The target is a NUDIX hydrolase from Staphylococcaceae, or possibly one domain of it: MNEIKVVYGLVKNENGEILSVHNIKHNTWSLPSGAVEKNESLKDAVIREFFEETGFDIEVENIVAINEGKILNHNNHALFITFSCKIVGGTLTNNSPEEISEIKWIKSSEIDNYIKYYQSNIIELFNNKADYFYEGEFEI

The starting design is a 64-residue minibinder: DNVDVEVNLEQKGDKVYVNIAINKDGDETMRSYIEPAPEPDMSDEAMEALRQKIKEETKEEVLQ

The predicted pose of the binder on its target:
Amino acid sequence: MNEIKVVYGLVKNENGEILSVHNIKHNTWSLPSGAVEKNESLKDAVIREFFEETGFDIEVENIVAINEGKILNHNNHALFITFSCKIVGGTLTNNSPEEISEIKWIKSSEIDNYIKYYQSNIIELFNNKADYFYEGEFEI
Amino acid sequence: DNVDVEVNLEQKGDKVYVNIAINKDGDETMRSYIEPAPEPDMSDEAMEALRQKIKEETKEEVLQ
Repeated sequence: MNEIKVVYGLVKNENGEILSVHNIKHNTWSLPSGAVEKNESLKDAVIREFFEETGFDIEVENIVAINEGKILNHNNHALFITFSCKIVGGTLTNNSPEEISEIKWIKSSEIDNYIKYYQSNIIELFNNKADYFYEGEFEI
Repeated sequence: DNVDVEVNLEQKGDKVYVNIAINKDGDETMRSYIEPAPEPDMSDEAMEALRQKIKEETKEEVLQ
């Protein structure tokens, strides 16, 4: 079974809206997200994917959720890491138009109609905080 | 009830890349898709006509 890591960027604006994207292949809505590449840190992966899918530059704050599952029909053991993030630059742009068909700020009152894979309302994830540290490369 | 629609088109070969920025009462959306180009080398006038058509169709849909 392949081991994969998928990172998600959770961004809320001042109106409580969540930046969301529509994936063409799966016909599903999600947070901006993608698989972590070989030798890539979780932080760098979420910054890269967020920019590719939305055009925004982000700063990563903390982990708000970790989900784990075995996707049997894909033969993948997946770890899903959701980060709380904030926009620090860029402009709304789709740099992945063959993968993403829509980018939308979705009201917190409506978000559960779009994104259904968290067990609780996605806005409640902002109540969670686990520190993330990238320790770099080193020898012991 | 404020709706602003901006449409950006770019022809790359036989395809037109369509990006539609929608602002409805401060709520931002971007839609993106790729269509076959109607012509292999579209004139500026044909591109502007296509842009306006998409803009009006999008605005009409959003206001429904």

Every structure and binding outcome here comes from computation, and none from measurement.

The binder's third strand pairs with a target strand, forming backbone hydrogen bonds from M30 to target I103 and from S32 to target S101. M30 also rests against target L92 and I103, and S32 hydrogen-bonds to target N94. Binder T29 and R31 meet target E102, the arginine through a salt bridge, while binder D27 lies near target E17. Along a target loop, binder I34 contacts E98, and Y17, from the binder's second strand, contacts P97. Each variant is compared with the parent sequence, the best design up to that point.

Is I34M deleterious to binding of the target? Yes, it is predicted to be. Isoleucine on the binder's third strand leans against target E98, whereas with methionine the complex cannot be modelled reliably. The flexible, unbranched side chain may fit this loop less well.

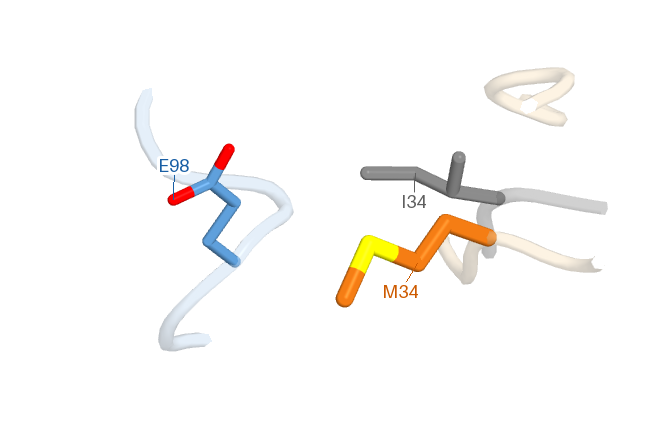
I34M beside target E98, with the old side chain in gray, the new one in orange and target residues in blue. Each close-up shows one of several predicted models, with close polar atoms joined by dashes; a bond that most other predictions lack is treated as absent in the text.

Does N19V make the binder bind the target better? No, predicted binding is worse. N19, on the binder's second strand, only grazes target N94, yet valine leaves the binder without a convincing placement. A nonpolar side chain probably makes a poor neighbor for this polar loop.

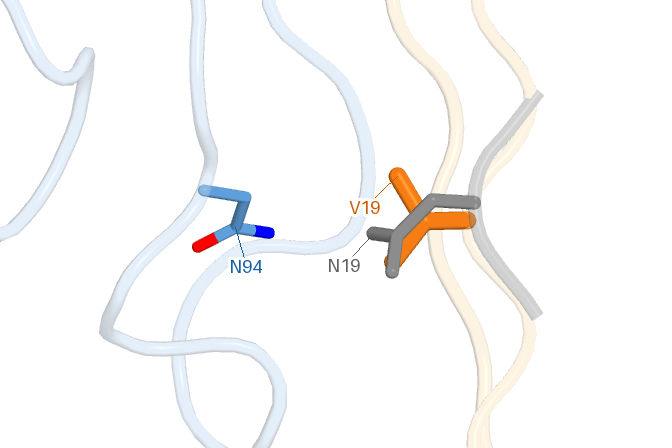
N19V with target N94.

What is the expected affinity change for the N19Q variant? An increase. Glutamine keeps the amide and adds one carbon, apparently enough to close the gap: it lies against target N94 and hydrogen-bonds to its backbone. Binder Y17 also gains contact with target E98. N19Q joins the parent sequence.

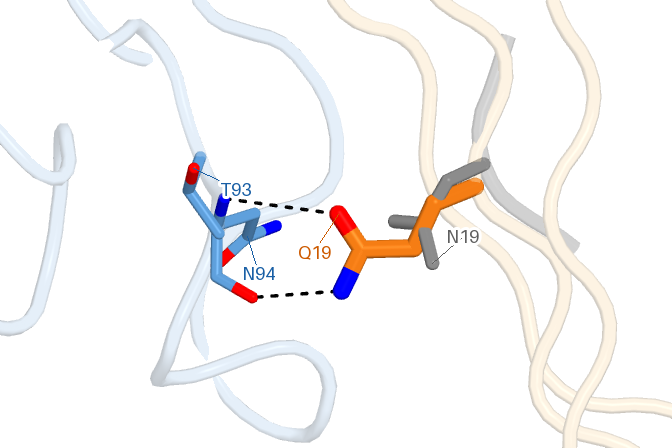
N19Q with target T93 and N94.

Is M30I deleterious to binding? No, the prediction is that it is advantageous. Isoleucine retains methionine's contacts with target L92 and I103 and the backbone bond to I103. Binder E28 now reaches target L92, while Y17 stops nestling against target E98. Isoleucine's preference for strands may steady the pairing. The mutation is carried forward.

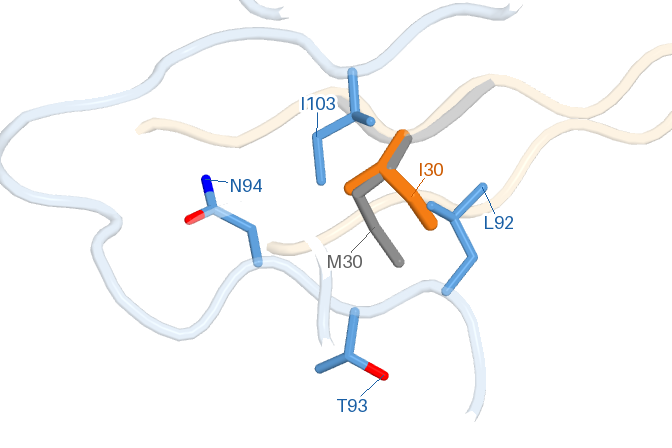
M30I among target L92, T93, N94 and I103.

Quick question: does Y17H improve binding? No, modelled binding falls sharply. In the parent sequence, this binder tyrosine covers target P97 and hydrogen-bonds to target E98. Histidine merely brushes both, suggesting that its smaller ring lacks the surface and reach to do either job.

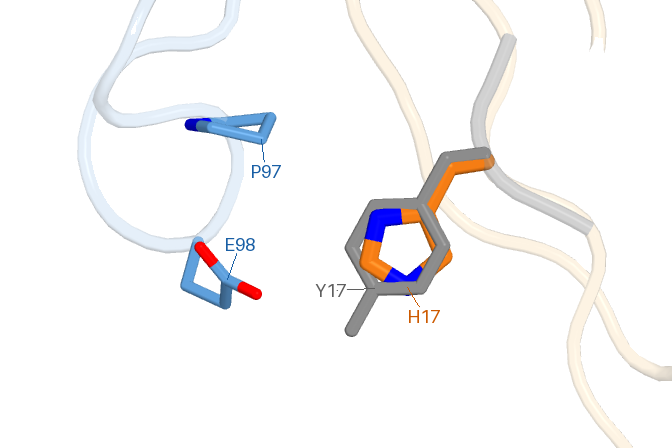
Y17H beside target P97 and E98.

What affinity change is expected for the I30F variant? A large decrease. Isoleucine fits against target L92 and I103 at the strand pairing, but phenylalanine yields no dependable model of the complex. Both are hydrophobic, so the bulk of the rigid ring is the likelier problem.

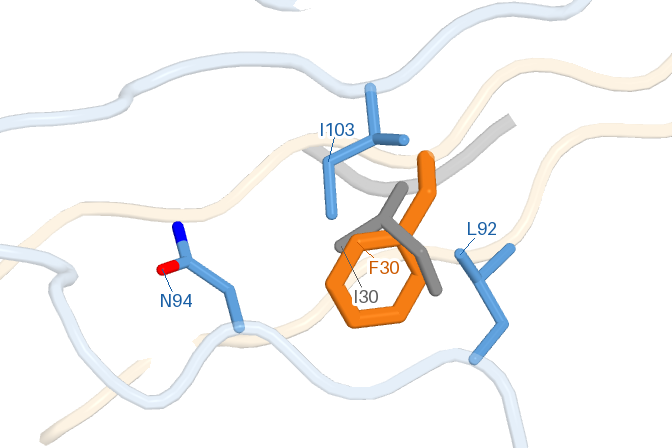
I30F with target L92, N94 and I103.

Is Q19E deleterious to binding of the target? Yes, severely so in the prediction. The binder's glutamate hydrogen-bonds to target T93 but gives up glutamine's contact and backbone bond with target N94. A carboxylate cannot donate a hydrogen bond as an amide can, and its charge may be unwelcome on an already acidic stretch of target.

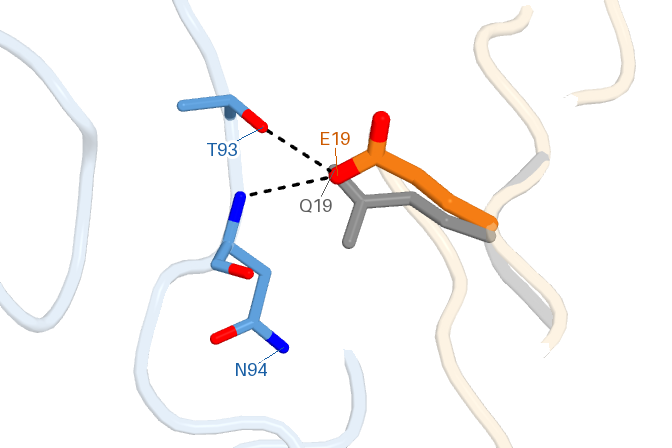
Q19E with target T93 and N94.

Does S32Q make the binder bind better? No, it is predicted to bind far worse. The binder's serine hydrogen-bonds to target N94 while its backbone pairs with target S101. With glutamine, no trustworthy bound arrangement emerges. Being polar is not enough, perhaps because there is little room between strand and loop.

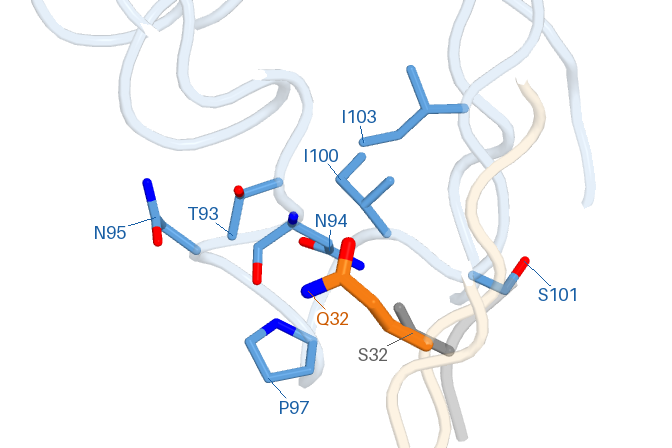
S32Q laid onto the parent sequence's pose, among target T93, N94, N95, P97, I100, S101 and I103.

What is the expected affinity change for the I34V variant? A steep drop. Valine keeps the branching of the binder's isoleucine but is a carbon shorter. It loses the contact with target E98 and only skims target P97, so reach seems to matter along with shape.

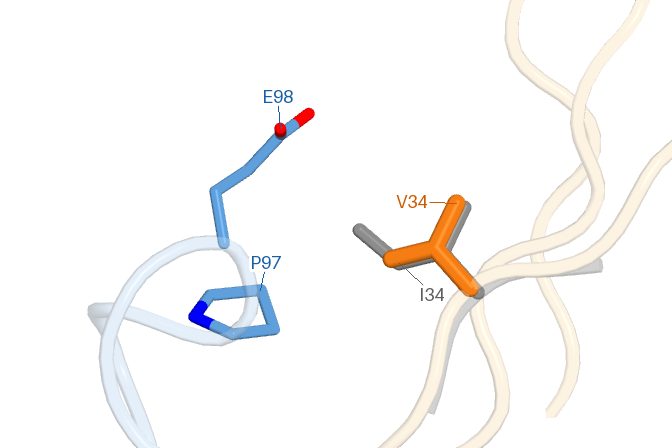
I34V near target P97 and E98.

Is S32L deleterious to binding? Yes, the computed loss is large. Leucine cannot reproduce the serine's side-chain hydrogen bond to target N94, and the binder's position becomes uncertain. With both a polar and a nonpolar larger residue faring badly, crowding is a plausible common cause.

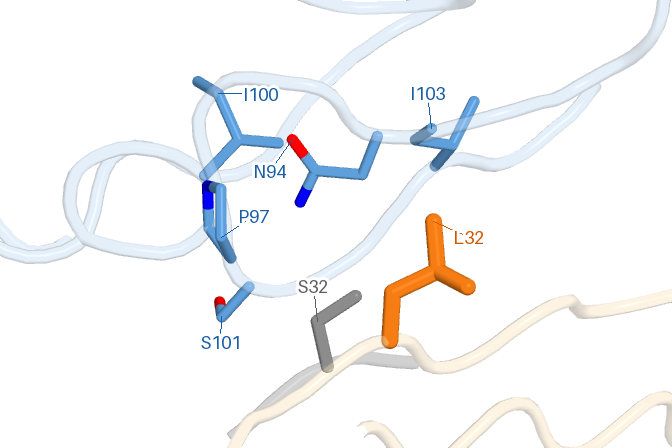
S32L among target N94, P97, I100, S101 and I103.

Does R31Y help the binder hold the target? No, predicted binding weakens. Arginine and tyrosine both lie against target E102 from the binder's third strand, and the starting salt bridge is not seen in this parent sequence, so the contacts do not explain the loss. Positive charge near a glutamate may still help.

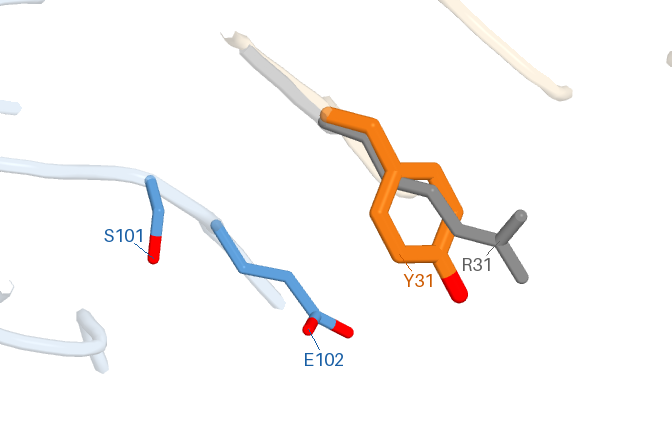
R31Y beside target S101 and E102.

What affinity change is expected for the D27N variant? An increase. Aspartate on the binder's third strand puts a negative charge close to target E17. Asparagine, similar in size but neutral, hydrogen-bonds to that glutamate, presumably turning a repulsion into an attraction. D27N enters the parent sequence.

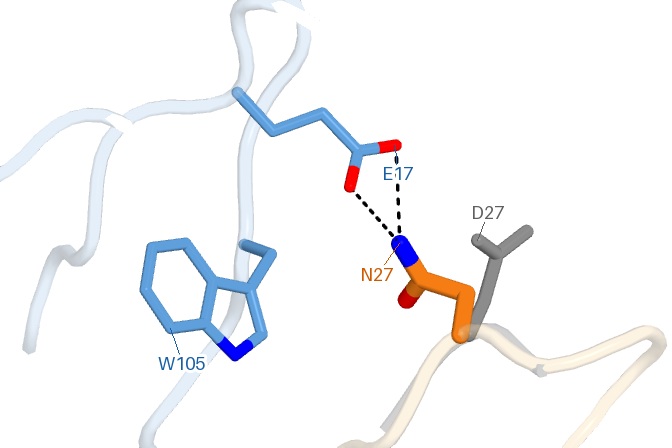
D27N with target E17 and W105.

Is I30V deleterious to binding of the target? No, it is predicted to be about neutral. Valine preserves the contacts with target L92 and I103 and the backbone bond, although binder E28 loses touch with L92. Either compact, branched side chain seems to serve. The parent sequence keeps isoleucine.

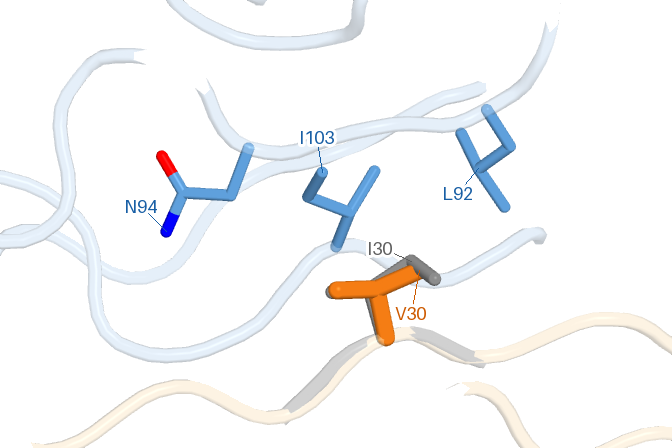
I30V with target L92, N94 and I103.

Quick question: does E28K improve binding? No, modelled binding stays about the same. The binder's glutamate rests against target L92, while lysine makes only glancing contact with target L92, I103, K104 and W105. Since reversing the charge matters so little, this third-strand side chain probably contributes little. The mutation is not kept.

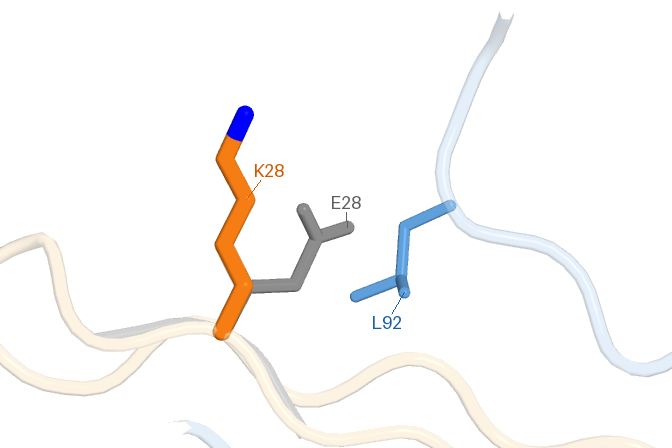
E28K beside target L92.

What is the expected affinity change for the I34T variant? A decrease. Shorter and more polar than isoleucine, threonine gives up target E98 and finds no lasting contact, and binder Y17 comes away from target P97. Position 34 may help hold the tyrosine against the loop, though the contacts do not explain why valine costs more.

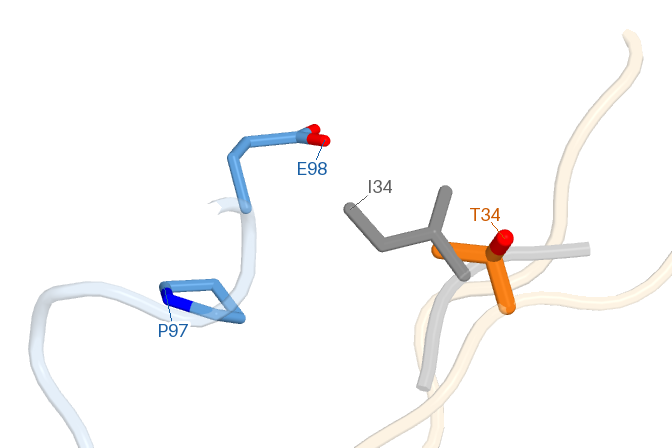
I34T near target P97 and E98.

Is I30P deleterious to binding? Yes, it is predicted to be highly damaging. Isoleucine's backbone hydrogen-bonds to target I103, and with proline no credible complex is found. Proline lacks a backbone NH and distorts strands, so it probably breaks the pairing itself.

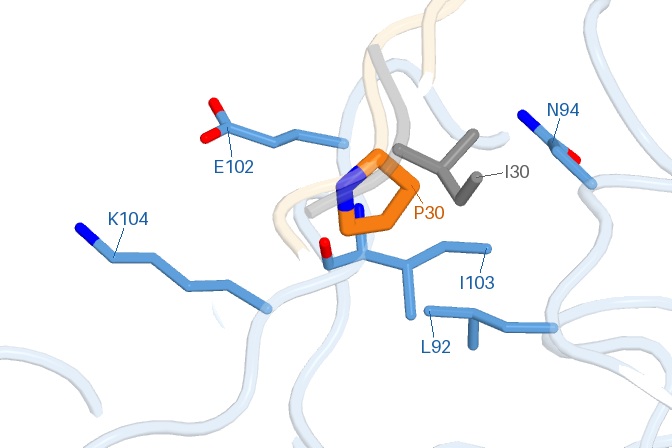
I30P laid onto the parent sequence's pose, with target L92, N94, E102, I103 and K104.

The best design overall is N19Q/D27N/M30I, with a confidently modelled interface and far better predicted binding than the start: DNVDVEVNLEQKGDKVYVQIAINKDGNETIRSYIEPAPEPDMSDEAMEALRQKIKEETKEEVLQ

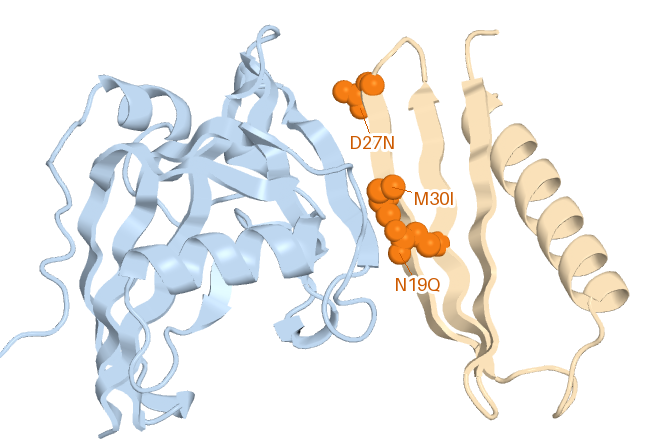
The whole final complex, with the target in pale blue, the binder in pale orange and the side chains that differ from the start as orange spheres.

For this target, the predictions favor a binder strand that pairs with target S101 and I103. At binder position 30, they favor a compact, branched hydrophobe, isoleucine or valine, against target L92 and I103, and disfavor phenylalanine and proline. At 32, they favor a small serine bonded to target N94 over bulkier glutamine or leucine.

Along the target's loop, the models prefer binder Q19, whose neutral amide reaches the backbone of N94, to a shorter, nonpolar or acidic side chain. They prefer tyrosine to histidine at binder 17, against target P97 and E98, and isoleucine to methionine, valine or threonine at 34. Facing the target's glutamates, they favor asparagine over a like-charged aspartate at binder 27 and arginine over tyrosine at 31, while position 28 accepts either charge.